# Editing a minibinder against a restriction enzyme domain

An arginine projected from a helix near the target's N-terminus, offering a binder both a positive charge and a long flank to lean on. The target was a type I restriction enzyme R protein N-terminal domain-containing protein from Bacillota, possibly just one domain of it.

Target sequence: MNLYQIKRRINIAIDTLRVNDNYLLINDVNERSIAHKLAVYMEQTFGRDYDIDCEYNRNSGDIKKIKMLVAKWVELYNPSVIIEDDMLSGILVEKTVFPDIIVHKRGNPDENLLVIEVKKSTSSVNVDFDIEKLKCYTEPGNKLNYKYGAFIKFHTSTEQYQSPDIRYFKRGKEISAK

Starting minibinder, 77 residues: MNKEEQEEQIEIFEELKIQYKAGSLNKKVSKKILSLKFNYVESPLKNPDKVDETFDKPKARKLLREMKKFKKYLDSQ

Predicted starting complex, target first:
Amino acid sequence: MNLYQIKRRINIAIDTLRVNDNYLLINDVNERSIAHKLAVYMEQTFGRDYDIDCEYNRNSGDIKKIKMLVAKWVELYNPSVIIEDDMLSGILVEKTVFPDIIVHKRGNPDENLLVIEVKKSTSSVNVDFDIEKLKCYTEPGNKLNYKYGAFIKFHTSTEQYQSPDIRYFKRGKEISAK
Amino acid sequence: MNKEEQEEQIEIFEELKIQYKAGSLNKKVSKKILSLKFNYVESPLKNPDKVDETFDKPKARKLLREMKKFKKYLDSQ
Repeated sequence: MNLYQIKRRINIAIDTLRVNDNYLLINDVNERSIAHKLAVYMEQTFGRDYDIDCEYNRNSGDIKKIKMLVAKWVELYNPSVIIEDDMLSGILVEKTVFPDIIVHKRGNPDENLLVIEVKKSTSSVNVDFDIEKLKCYTEPGNKLNYKYGAFIKFHTSTEQYQSPDIRYFKRGKEISAK
Repeated sequence: MNKEEQEEQIEIFEELKIQYKAGSLNKKVSKKILSLKFNYVESPLKNPDKVDETFDKPKARKLLREMKKFKKYLDSQ
């Protein structure tokens, strides 16, 4: 499945959520509830060839982990700390992760198609964490190696419906919106 | 609405048709999505101040005609 097919199916799932569950967006319900409904509708639009799971921390029976540069991890969690280039350059750590939504085939780590991080517009959490995770999830040679990633920010507590902001990732990099 | 957004709406409409015909969406949900998308595509034609210079009016009118055709198809099911 290519990126054009993924985008189209995600957008139909989002439209179905709007039609069926606009209440969740208007009332700014927790992200888990929104992500759950999105995953339900993605199961419909992605068909029977893939498994759609929420907060799934297994990869072929093992706990999901990613390799991240120690310097980047420190930067995200301790932005005021100055890191000496030679001291931490190129050092990797493994971090346990719980992706919001995944599209894969259970028990088959070679079929990791899509990983999604969901956010509400009303969230105060720094989205840079989600962006860096999505880069790591899709990085060739990392432990999970998802083919594509998406960051989906739903607009909640708005007077009128606004389409989510969506950012796509492939091979450890954000894909240009244009 | 700009050119890129127009192309996206065309792709979403094509997928809506595919998903309905595959049985993944029922008629009621498909009609509701179609109505929302029709209004979204129609609005820039009625409100010229809301469009980017790259917006292609003939392409938007063609999409609306195709959406009307699909609505008639859904109504006949």

That arginine, Arg8, formed salt bridges with Glu11 and Glu15 on the binder's first helix. The binder's second helix lay against target Asp15, Arg18 and Val19, and the connecting loop reached target Gln44. All structures and effects on binding described here came from computation, not experiment. Each candidate was built on the best design so far, called the reference, and compared with it.

## The outer edges of the helices

The first candidate carried tryptophan in place of Leu36, a second-helix residue that rested against target Arg18. It ranked worse, and leucine stayed. The tryptophan touched target Val19 as well as Arg18, while binder Val29 met target Thr16 and binder Lys37 hydrogen-bonded to target Asn11. These added contacts did not explain the decline.

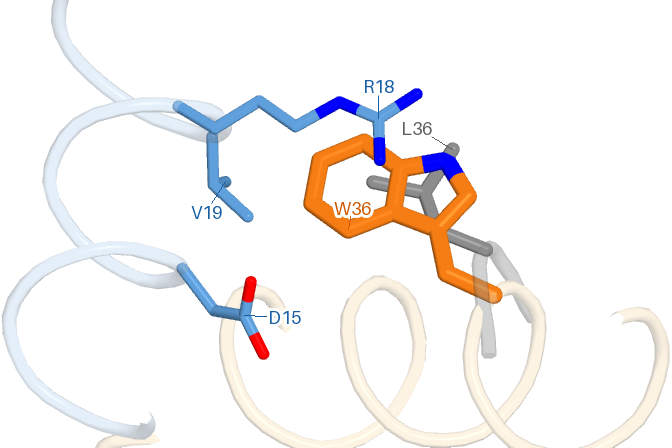
Tryptophan (orange) in place of binder Leu36 (gray), with target Asp15, Arg18 and Val19 in blue. Here and below, any dashes link polar atoms that lie close in one sampled model; the text goes by what most predictions agree on, which may be fewer bonds.

On the first helix, leucine went in place of Glu8, which only brushed target Asn11. This candidate ranked better and became the reference. Leu8 lightly touched target Lys7 and Asn11, and binder Glu15 gained packing and a salt bridge with target Arg9. Leucine favors helices and may have suited the hydrocarbon stem of Lys7.

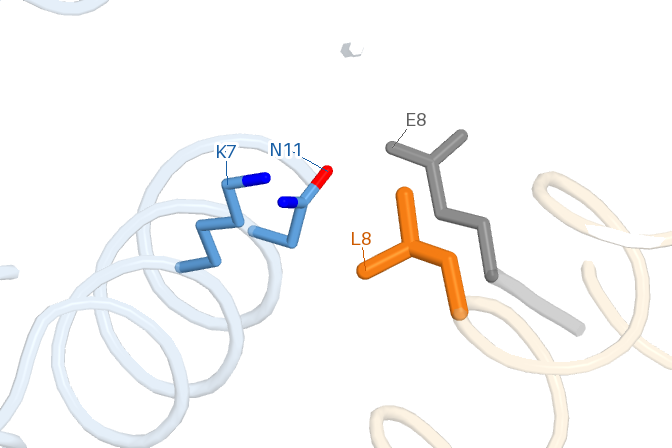
Leucine in place of binder Glu8, beside target Lys7 and Asn11.

## In and around the connecting loop

Next came isoleucine in place of Ser24, a loop residue that hydrogen-bonded to the backbone of target Gln44. The result was inferior by the score and was set aside. Isoleucine lay against Gln44 without that bond. Binder Gln19 also lost its hydrogen bond to the backbone of target Thr45, and binder Glu15 its packing with target Arg9. A side chain larger than serine may have unsettled this corner.

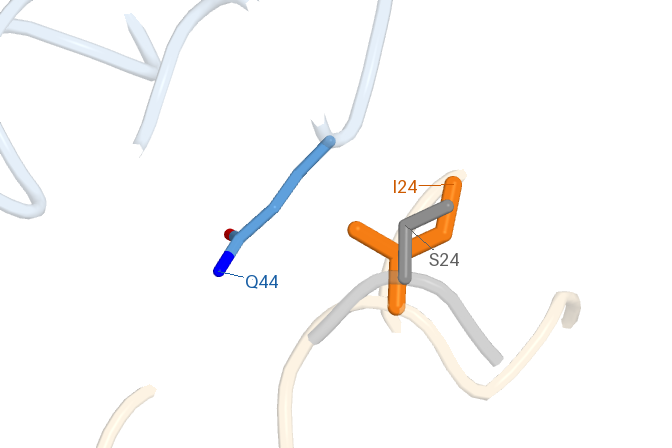
Isoleucine in place of binder Ser24, next to target Gln44.

Phenylalanine was tried in place of Tyr20, a first-helix residue with no consistent target contact. The candidate ranked about the same, so the reference stood. Phenylalanine likewise found no regular partner on the target, suggesting that the tyrosine hydroxyl mattered little.

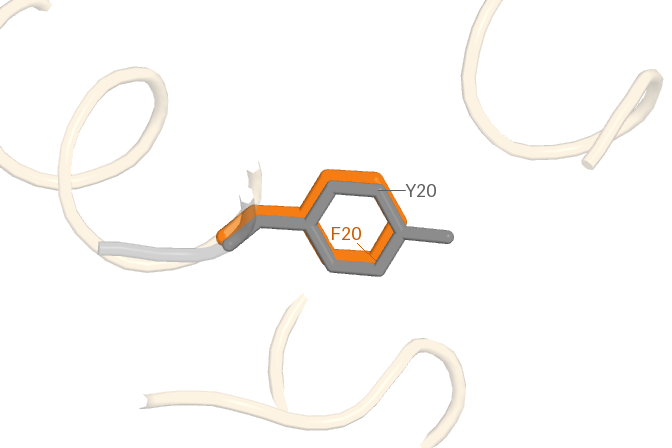
Phenylalanine in place of binder Tyr20, with no target residue near enough to draw.

## The middle of the helices

One candidate combined tryptophan in place of Glu15 with arginine in place of Lys37. Glu15 had lain against target Arg8, Arg9 and Ile12, forming salt bridges with both arginines, while Lys37 had paired with target Asp15. The combination ranked far worse and was dropped. No reliable bound arrangement emerged. Removing an acid from between two arginines was a plausible cause, although this candidate could not separate the edits.

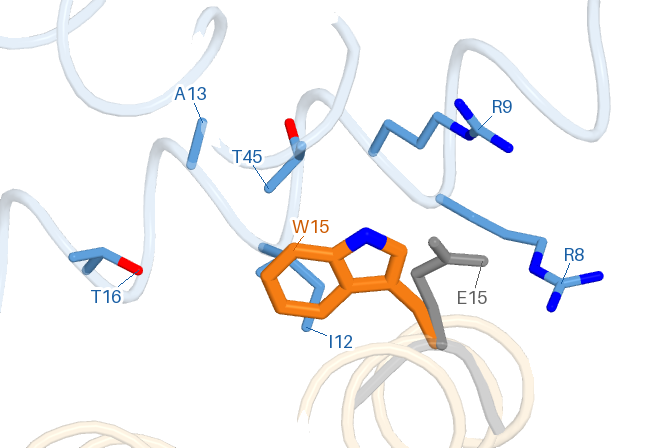
Tryptophan in place of binder Glu15, laid onto the reference's pose near target Arg8, Arg9 and Ile12.

Histidine in place of Glu14 altered a binder residue that only grazed target Arg8. By the score it was far inferior, and glutamate remained. The histidine made no lasting target contact, while binder Ile12 gained packing against target Ile12. Neither change accounted for so large a fall.

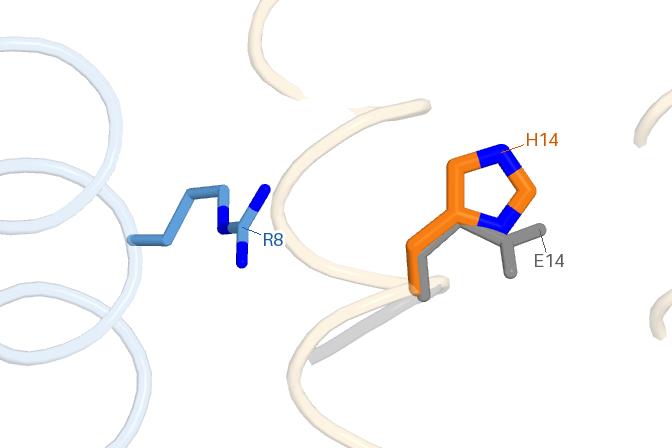
Histidine in place of binder Glu14, near target Arg8.

On the second helix, asparagine went in place of Ile33, which sat against target Asp15. This edit ranked far worse and was not kept. The binder could no longer be placed with confidence, perhaps because a small polar side chain could not reproduce isoleucine's close packing.

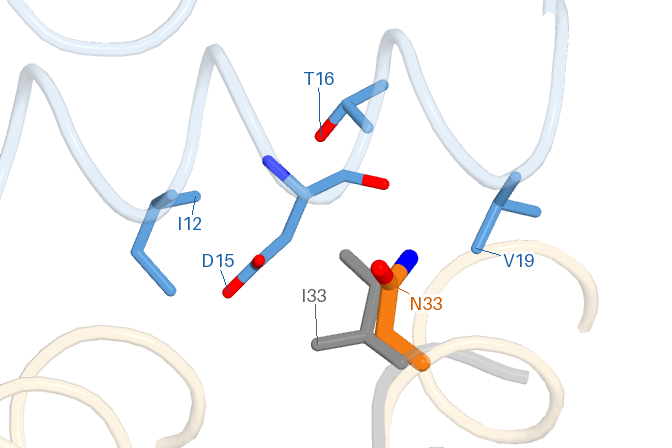
Asparagine in place of binder Ile33, overlaid on the reference's pose with target Ile12, Asp15, Thr16 and Val19.

Tryptophan in place of Ile33 put a much larger group at the same contact with target Asp15. It too ranked far worse, with an uncertain binding position, so isoleucine stayed. Together, the two edits suggested that this spot needed the proper size and shape as well as hydrophobicity.

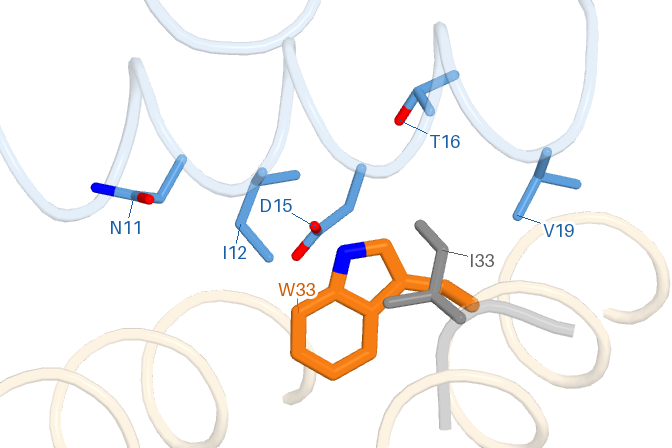
Tryptophan in place of binder Ile33, laid onto the reference's pose among target Asn11, Ile12, Asp15, Thr16 and Val19.

Aspartate in place of Glu14 shortened the binder acid that skimmed target Arg8. The candidate proved far inferior by the score and was discarded. Asp14 had no stable contact with the target. Since the charge was preserved, one possible explanation lay within the binder: both aspartate and histidine support a helix less well than glutamate does.

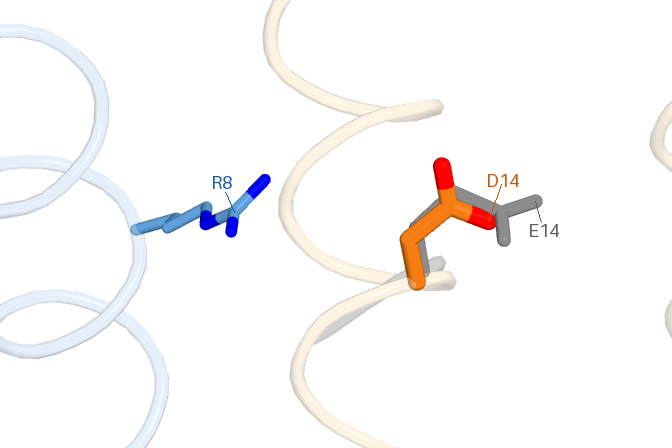
Aspartate in place of binder Glu14, near target Arg8.

## The patch around target Thr16

Another candidate had glutamate in place of Leu25 and asparagine in place of Ile33. Leu25, in the loop, had lightly touched target Ile12 and Thr16, and Ile33 had rested on target Asp15. The pair ranked far worse, leaving the reference unchanged, and yielded no trustworthy complex. Asn33 alone had already done similar damage, so the effect of Glu25 remained unknown.

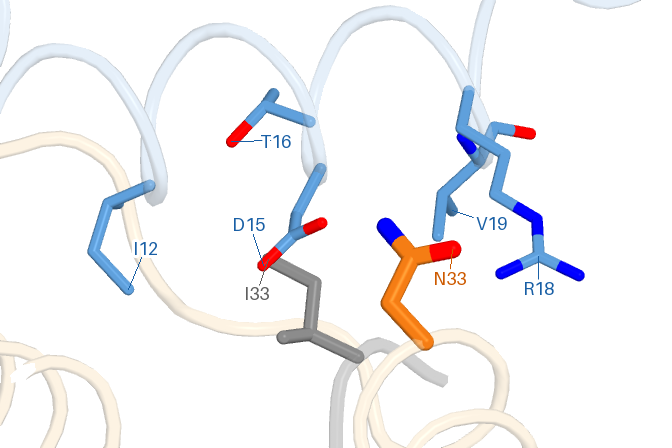
Asparagine in place of binder Ile33 in the paired candidate, overlaid on the reference's pose near target Ile12, Asp15, Thr16, Arg18 and Val19.

Tyrosine was then put in place of Val29, a second-helix residue in faint contact with target Thr16 and Asn20. The reference was far superior by the score and was retained. The candidate had no dependable position on the target, possibly because the ring needed more room than the gap between the helices allowed.

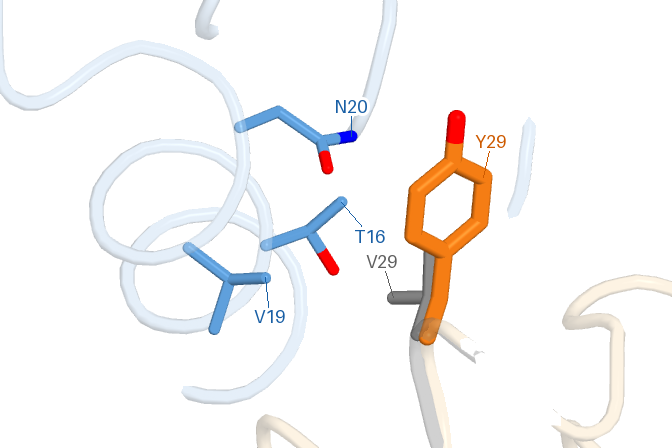
Tyrosine in place of binder Val29, laid onto the reference's pose beside target Thr16, Val19 and Asn20.

## Polar contacts across the site

Aspartate in place of Glu11 came together with arginine in place of Lys37. Glu11 had engaged target Arg8 through packing, a salt bridge and a backbone hydrogen bond, and Lys37 had formed a salt bridge with target Asp15. This candidate ranked better, and both edits entered the reference.

Asp11 still lay against Arg8 but gave up its bonds there, gaining packing and a hydrogen bond with target Tyr4. Arg37 kept the bridge to Asp15. The benefit could have come from the Tyr4 contact, from arginine's broader charged group, or from both. Arg37's presence here also pointed toward Trp15 as the likelier problem in the earlier pair.

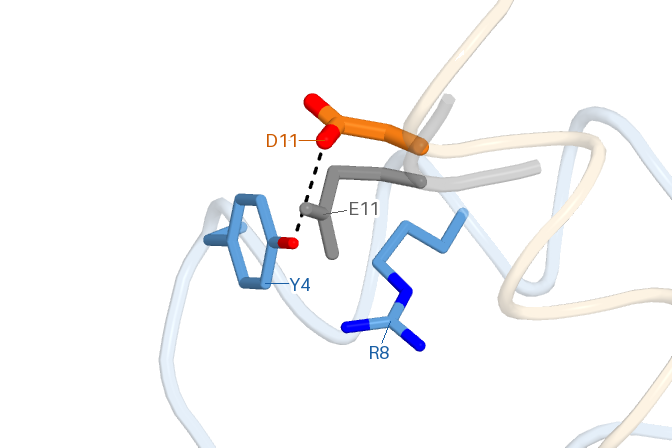
Aspartate in place of binder Glu11, with target Tyr4 and Arg8.

The next candidate carried aspartate in place of Gln19 and tryptophan in place of Leu25. Gln19 had pressed against target Thr45 and hydrogen-bonded to its backbone, while Leu25 had just reached target Ile12 and Thr16. It ranked far worse, and neither edit was kept. Its placement on the target was unresolved. Aspartate cannot donate a hydrogen bond as glutamine can, and tryptophan may have crowded the loop, but their effects could not be told apart.

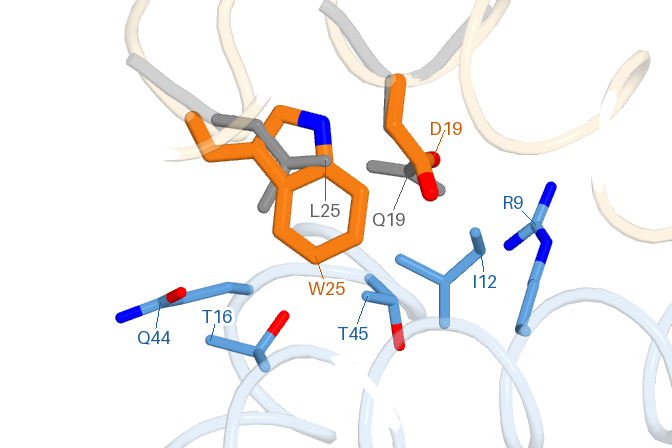
Aspartate in place of binder Gln19 and tryptophan in place of binder Leu25, overlaid on the reference's pose with target Arg9, Ile12, Thr16, Gln44 and Thr45.

Aspartate was also tried in place of Ser24, which in this reference made only glancing contact with target Gln44. The candidate was far inferior by the score, so serine stayed. Asp24 formed a salt bridge with target Arg48, and binder Ala22 gained a backbone hydrogen bond to that arginine. However, binder Gln19 lost its bond to target Thr45, just as it had with isoleucine at position 24. That shared loss suggested the Gln19 bond mattered more than the new contacts.

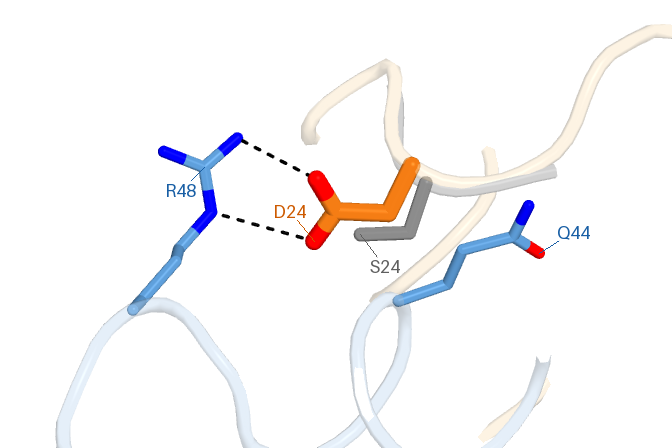
Aspartate in place of binder Ser24, near target Gln44 and Arg48.

Glycine in place of Asp11 removed the side chain from a binder residue that touched target Tyr4 and Arg8 and hydrogen-bonded to Tyr4. This candidate was superior by the score and became the reference. Gly11 made a backbone hydrogen bond to Arg8, and binder Glu7 gained one to Tyr4. Glycine usually destabilizes helices, but here its small size may have let the backbone approach the target more closely.

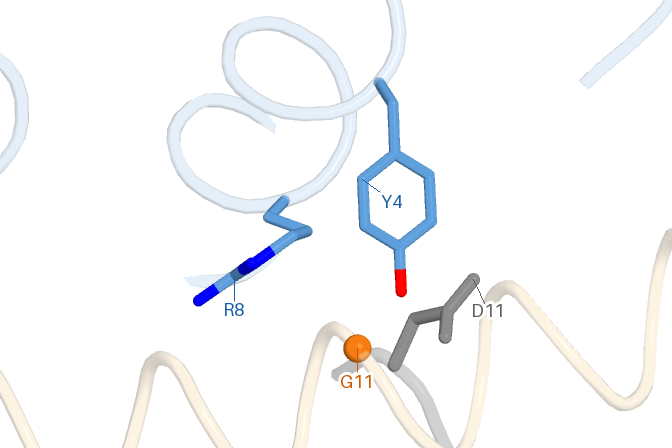
Glycine in place of binder Asp11, beside target Tyr4 and Arg8.

## The interface as a whole

The best design carried leucine in place of Glu8, glycine in place of Glu11 and arginine in place of Lys37. It ranked far better than the start, and its interface was predicted with confidence.

Final sequence: MNKEEQELQIGIFEELKIQYKAGSLNKKVSKKILSLRFNYVESPLKNPDKVDETFDKPKARKLLREMKKFKKYLDSQ

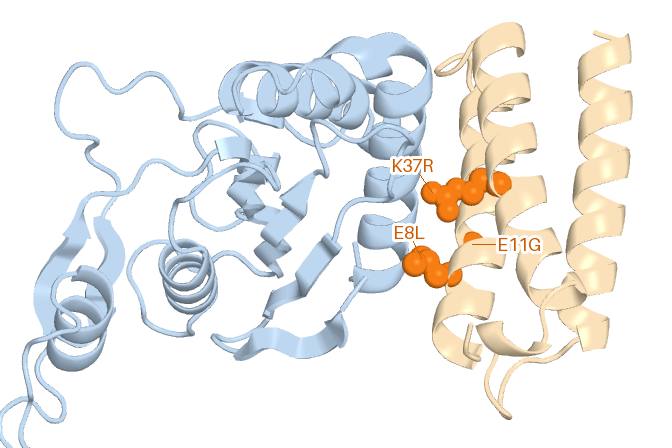
The whole final complex, with the target in pale blue, the binder in pale orange and side chains that differ from the start as orange spheres.

On the binder's first helix, the predictions favored leucine at position 8 against target Lys7, glycine at 11 beside target Arg8, and glutamate at 15 reaching target Arg8 and Arg9. Binder Ile12 and Leu16, never edited, supplied hydrophobic cover for target Ile12. Glutamine at 19 held the backbone of target Thr45, apparently helped by serine at 24. On the second helix, the predictions favored medium-sized aliphatic side chains at 33 and 36, against target Asp15 and Arg18 respectively, and a positive charge at 37 paired with Asp15.

The predictions argued against large aromatic rings at binder positions 29, 33 and 36, asparagine at 33, and the replacements tried for Glu14 and Ser24. Replacing Glu15 or Gln19 also looked risky, although that evidence came only from paired edits.